# Mutating a nanobody against a DUF4174 domain-containing protein from Bacteriovoracales

Target sequence: MNSVILFSFLISGMLFSGEFRVIQCDETYHNLQSKVLKKNKFLAKDLKLQLQLKKEIQGCQLIGLDGGVKASSKKIFKLETLEALINSMPMRQAELREQGQNN

Starting nanobody, numbered sequentially like the target: DVQLQESGGGLVQAGGSLRLSCAASGSLLDLIAVGWWRQAPGKEREFVARIFRGIDTYLADSVKGRFTISIDSAENTLALQMNRLKPEDTAVYYCFAADGDAYWGQGTQVTVSS

The two are predicted to dock like this:
Amino acid sequence: MNSVILFSFLISGMLFSGEFRVIQCDETYHNLQSKVLKKNKFLAKDLKLQLQLKKEIQGCQLIGLDGGVKASSKKIFKLETLEALINSMPMRQAELREQGQNN
Amino acid sequence: DVQLQESGGGLVQAGGSLRLSCAASGSLLDLIAVGWWRQAPGKEREFVARIFRGIDTYLADSVKGRFTISIDSAENTLALQMNRLKPEDTAVYYCFAADGDAYWGQGTQVTVSS
């Protein structure tokens, strides 16, 4: 077992926190939104996206790492839209700096 | 569909200022997000500044204190005031808007000479 794998286990055990950005969609759009995320699993994983069914809303909404609603849509979010919205958030900018991305 | 058209780019000396504008075919206040991104040659497009829900403003760390973003609701334009420009601000600047779909302008070139 190399040190990268061991280090990953320690971080997961500390739970920084299974914190995910959550897309919540109603029954109409949940499956369509799922298809969008599956078409680019790498980007969806990098953006820390998870999808939830939420029958009480119309369309979809994007929940940030702080648990607040950041955006809503009367339909699905296209992946390009999610990338742009999330990459304009403070916690995402911090994530990008940790990944060594320099602009 | 929302159509976006940027203007105000050009050549400026380091330390100078430029003001970019973006005209939209729909109301900017009705859009979930509006903002500015930029792309330098050989680099990926990077975030510059945005406004969420017409009031929630955020700027990238690299431009905080130098750039200001605003909406002129009477003119239905998004503006980026760029002060104390540096050569590293050289890029094509793109207006961005979203309402579930993403909309991008064609871009305007900003060149900052030393």

All structures here are computed, and each mutation's effect is inferred from the predicted interface rather than measured.

## I32Q + A33V + D101Q

In the nanobody's CDR1, I32 rests against target S72, and A33 grazes target L85. In CDR3, D101 forms salt bridges with target K75 and K78.

The variant ranks far lower than the start and has no reliable docked structure. Neutral glutamine cannot form salt bridges, a plausible cost, though the CDR1 mutations may also contribute.

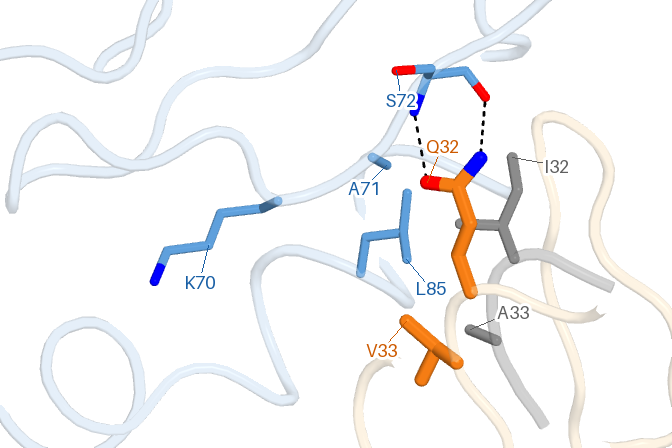
I32Q and A33V near target K70, A71, S72 and L85, with old side chains gray, new ones orange and target residues blue. The close-ups each come from a single predicted structure, whose polar contacts are dashed; only those that persist from model to model count as bonds in the text.

## I32V + G100S

Binder I32 contacts target S72, while G100 in CDR3 hydrogen-bonds through its backbone to target K78 and T81.

Predicted binding is worse, so the start remains the working design. The binding mode is uncertain, and the contacts do not explain why such modest mutations hurt.

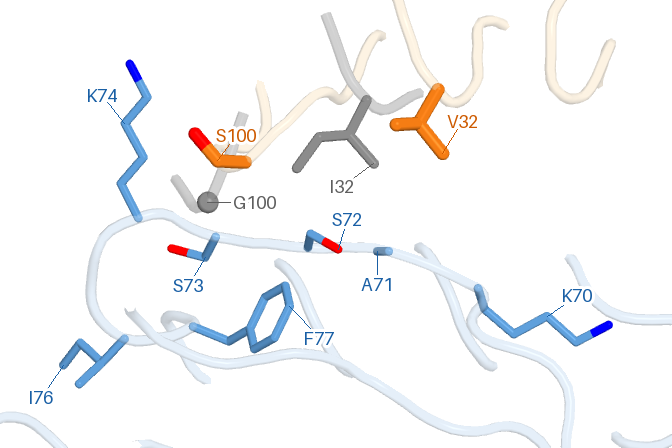
G100S and I32V beside target A71, S72, S73, I76 and F77.

## R50Q + D99L + A102N

R50 in CDR2 lies against target S88 and hydrogen-bonds to its backbone. In CDR3, D99 brushes target S73, while A102 contacts target E80 and T81, with a backbone hydrogen bond to the latter.

This combination ranks much lower, with no dependable placement. Glutamine may lack arginine's reach, and asparagine may crowd the target helix.

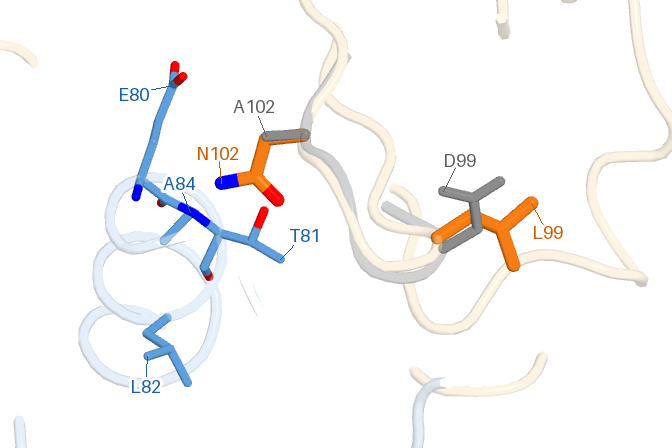
A102N and D99L, overlaid on the working design's pose, near target E80, T81, L82 and A84.

## G100S + A102P

Binder G100 and A102 both make backbone hydrogen bonds to target T81, and G100 also pairs with the backbone of target K78.

The variant ranks higher and becomes the working design. S100 keeps glycine's bonds and adds contact with target K75, while binder I32 gains target L85. P102 still sits against target E80 and T81 but, lacking a backbone NH, loses its hydrogen bond. Both mutations restrict backbone motion and may steady CDR3. G100S fared worse alongside I32V, so its effect may depend on its partners.

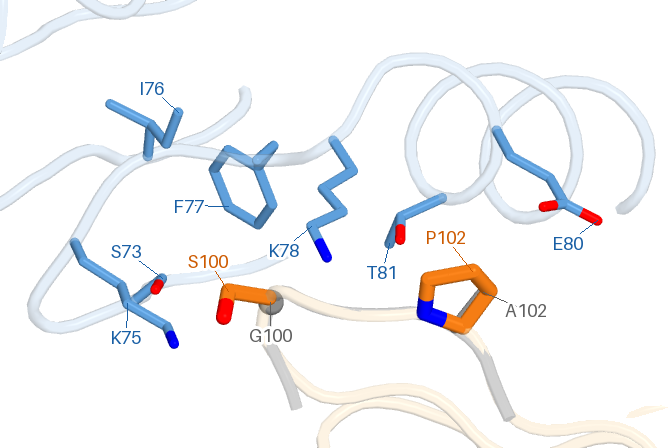
G100S and A102P with target K75, K78, E80 and T81.

## R53K + P102L

R53 in CDR2 hydrogen-bonds to the backbone of target K70, and binder P102 nestles against target E80 and T81.

Binding is predicted to be much worse, and no clear complex emerges. Lysine preserves charge but has less reach, while leucine adds bulk and removes proline's constraint.

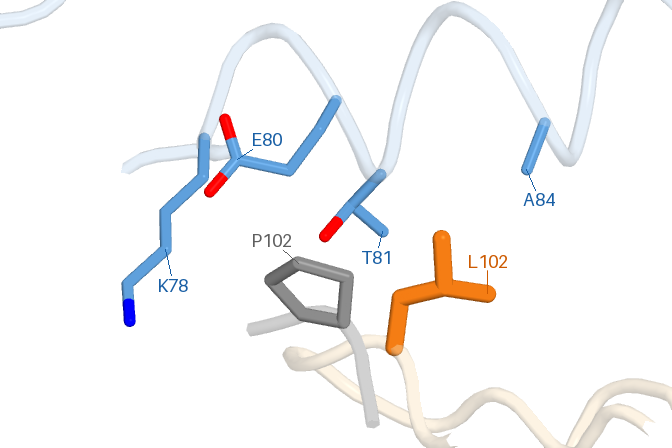
P102L beside target K78, E80, T81 and A84.

## I32Y + Y58M

Binder I32 now touches target A71 and L85. Y58 in CDR2 covers target S88, P90 and Q93.

The pair ranks far lower, leaving the docking unresolved. Tyrosine may be too large at position 32, and methionine lacks a flat ring to lay against target P90.

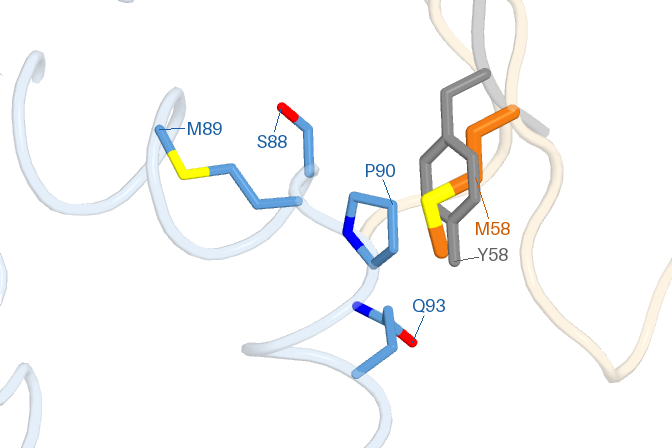
Y58M facing target S88, M89, P90 and Q93.

## Y58N + P102Y

These mutations replace the binder's ring over target S88, P90 and Q93, and its proline beside target E80 and T81.

The ranking drops sharply, with no trustworthy geometry. A likely reading is too little side chain at 58, too much at 102, or both.

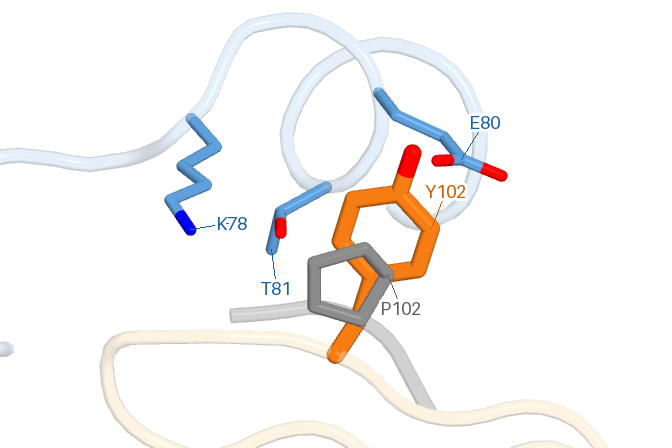
P102Y, overlaid on the working design's pose, near target K78, E80 and T81.

## R53M + F96H

Binder R53 bonds to the backbone of target K70, while F96 in CDR3 leans on target A84.

The variant is predicted to bind far worse and cannot be placed with confidence. Methionine cannot donate arginine's hydrogen bond, and polar histidine may suit alanine's methyl group less well than phenylalanine does.

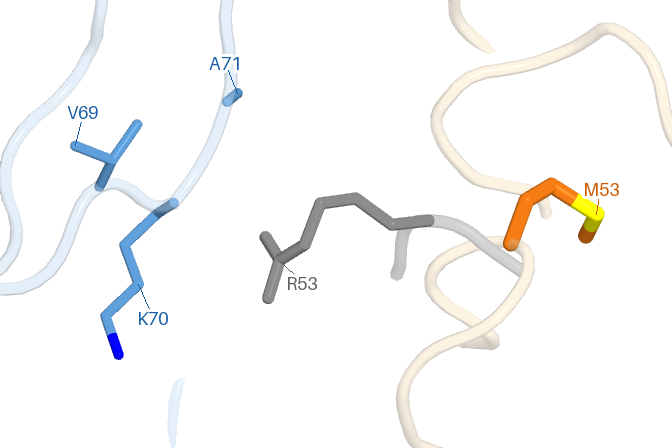
R53M next to target V69, K70 and A71.

## L28F + I32V + I55G

Binder I32 contacts target A71 and L85. Neither L28 in CDR1 nor I55 in CDR2 touches the target consistently.

This variant ranks higher, and all three mutations join the working design. V32 keeps both contacts, F28 and G55 make no steady ones, and binder S100 gains a hydrogen bond to the backbone of target I76. Binder F52 no longer touches target L85, R53 loses its bond to target K70, and D101 stops packing against target K78 while retaining that salt bridge.

The contacts do not readily explain the gain, which may reflect altered loop shapes. I32V and G100S, unfavorable together earlier, are accommodated in this background.

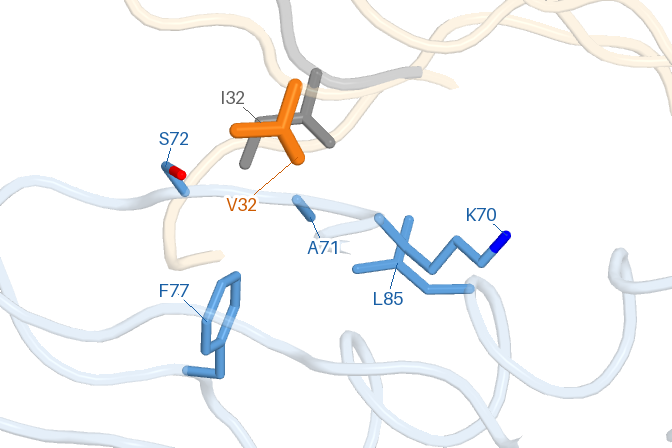
I32V with target K70, A71, S72, F77 and L85.

## R50K + R53I + P102D

Binder R50 bonds to target S88, R53 now only skims target S72, and P102 adjoins target E80 and T81.

It ranks well below the working design, without a credible binding mode. Aspartate may be repelled by target E80, and lysine may not reproduce R50's hydrogen-bond geometry.

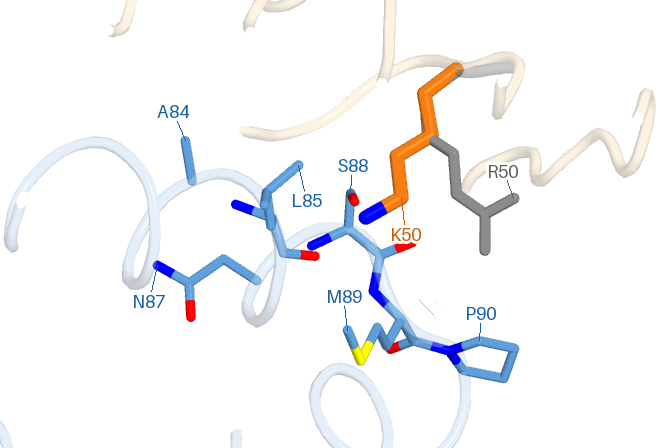
R50K, overlaid on the working design's pose, near target L85, N87, S88 and M89.

## D101Q + P102N

Binder D101 pairs with the positive charge of target K78, and P102 contacts target E80 and T81.

Predicted binding falls steeply, and the nanobody's position becomes uncertain. Losing the salt bridge and loosening the loop are both plausible causes.

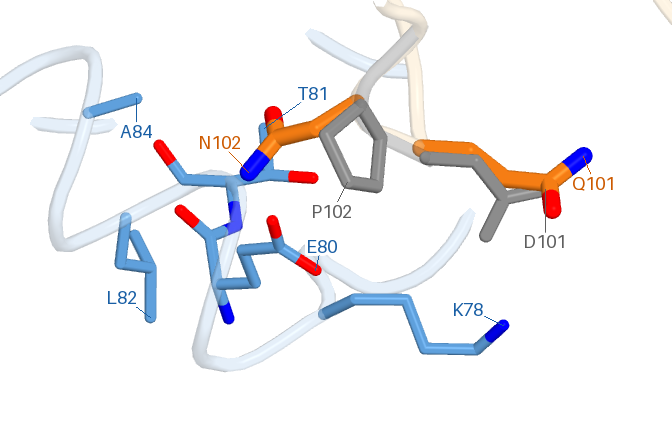
P102N and D101Q, overlaid on the working design's pose, beside target K78, E80 and T81.

## R50S + Y58P + S100R

Binder R50 and Y58 share target S88, with Y58 extending across target M89, P90 and Q93. Binder S100 touches target K75 and hydrogen-bonds to target I76, K78 and T81.

The result ranks far lower and yields no firm structure. CDR2 loses two large contacting side chains, while arginine at 100 brings bulk and positive charge near two target lysines.

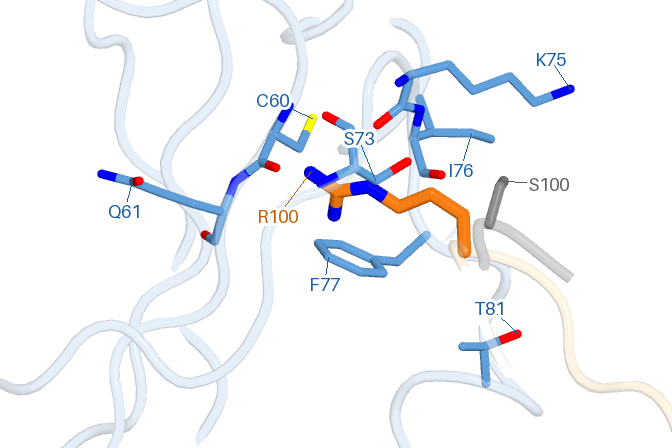
S100R, overlaid on the working design's pose, among target S73, K75, I76, F77 and T81.

## R50G + Y58H + D101H

Binder R50 and Y58 meet the target around S88, and D101 forms the salt bridge with target K78.

Much worse binding is predicted, with no settled orientation. Glycine removes the side-chain bond to target S88, and histidine supplies neither tyrosine's full surface nor aspartate's charge, so any of the three could be responsible.

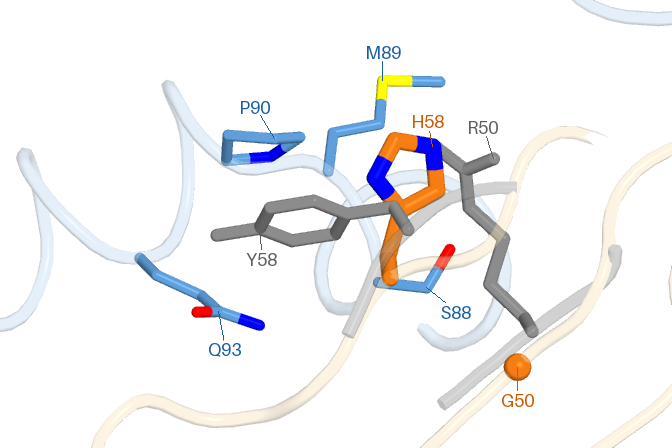
Y58H and R50G opposite target S88, M89, P90 and Q93.

## R50Y + D99T + S100Q

Binder R50 bonds to target S88, D99 lightly touches target F77 and T81, and S100 lies along the target loop from K75 to K78.

The variant ranks much lower, and its contacts cannot be read reliably. Tyrosine and glutamine can both donate hydrogen bonds, but their shapes may misplace the donors.

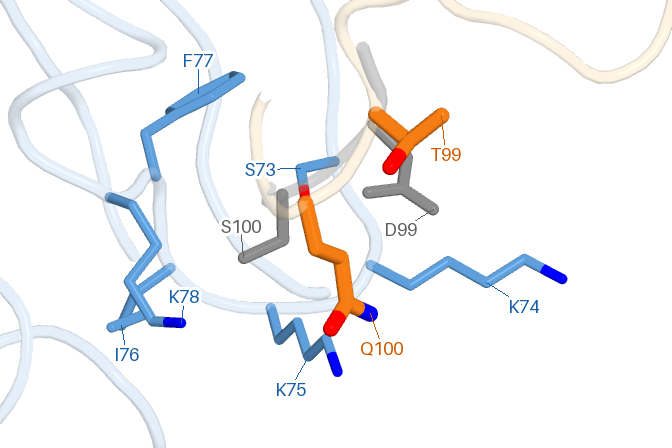
S100Q and D99T, overlaid on the working design's pose, along target K75, I76, F77 and K78.

## F52S + Y58S + P102G

In CDR2, F52 and Y58 both contact target M89, with Y58 also spanning its neighbors. Binder P102 abuts target E80 and T81.

These smaller residues rank far lower and give no convincing complex. The serines probably strip away hydrophobic contact, and glycine may leave CDR3 too flexible.

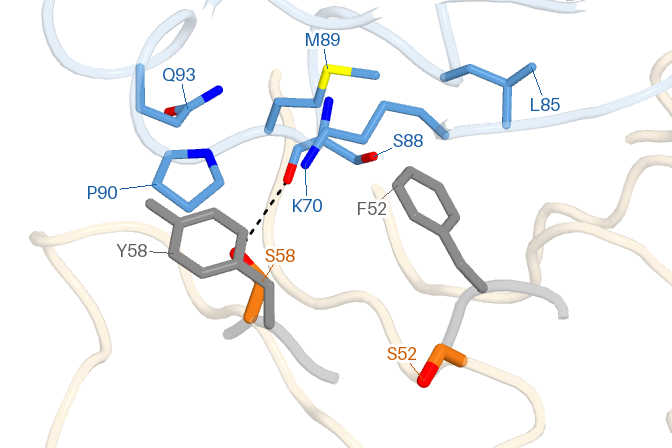
Y58S and F52S near target L85, S88, M89, P90 and Q93.

## D99E + S100Y + D101Y

In CDR3, D99 grazes target F77 and T81, S100 bonds to target I76, K78 and T81, and D101 pairs with target K78.

The prediction is for far worse binding, with the docking in doubt. Two tyrosines may crowd this close backbone pairing, and the acid at 101 is gone.

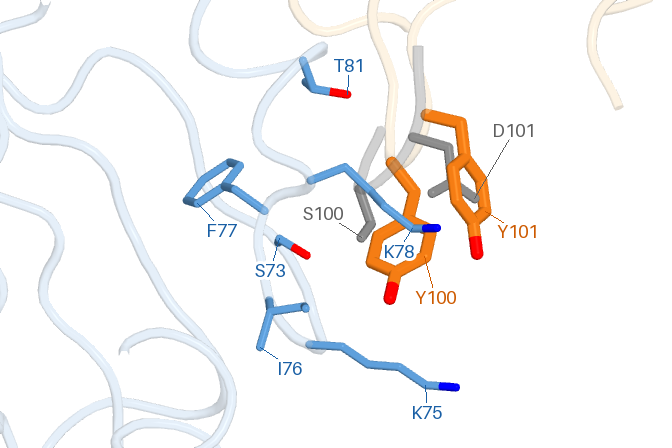
S100Y and D101Y with target K75, I76, F77, K78 and T81.

## Y58F + D99L + S100W

Binder Y58 covers target S88 through P90 and Q93, D99 has only slight contact with target F77 and T81, and S100 hugs the target loop around I76.

The variant ranks far lower, with no reliable fit. Tryptophan's bulk is a likely cause, though Y58's lost hydroxyl or D99's lost charge could also matter.

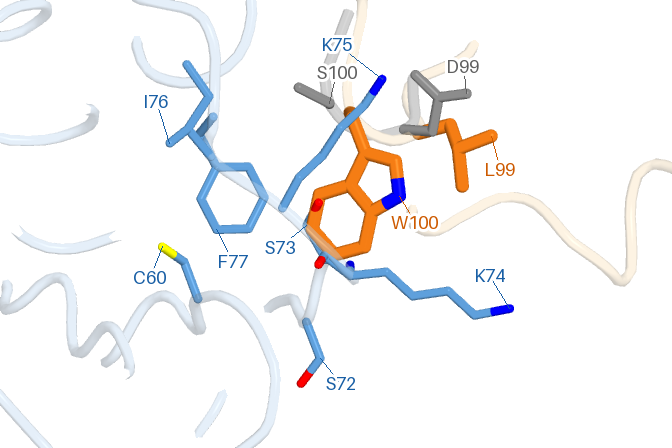
S100W and D99L, overlaid on the working design's pose, near target S73, K75, I76 and F77.

## The final design and what the target favors

The best design carries L28F + I32V + I55G + G100S + A102P. It ranks far higher than the start, with a confidently predicted interface.

Final sequence: DVQLQESGGGLVQAGGSLRLSCAASGSFLDLVAVGWWRQAPGKEREFVARIFRGGDTYLADSVKGRFTISIDSAENTLALQMNRLKPEDTAVYYCFAADSDPYWGQGTQVTVSS

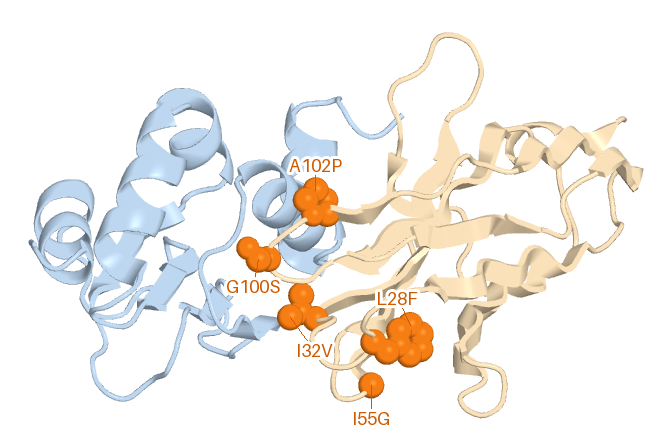
The final complex, with the target pale blue, the binder pale orange and mutated side chains as orange spheres.

The predictions favor a compact CDR3: serine at 100 for close hydrogen bonding with target I76, K78 and T81, aspartate at 101 for target K78, and proline at 102 against target E80 and T81. In CDR2, they favor R50 bonding to target S88, with aromatic F52 and Y58 around target M89 and P90. A modest aliphatic side chain at 32 suits target A71 and L85.

Binder F96 covers target A84. The framework, never mutated here, adds W37 and F47 around target S88, W104 bonding to target E80, and D61 pairing with target R97.

The predictions disfavor bulky residues at binder positions 32, 100 and 102, loss of the acid at 101, and replacement of R50 or Y58. Because every variant combines mutations, these preferences are inferences rather than isolated effects.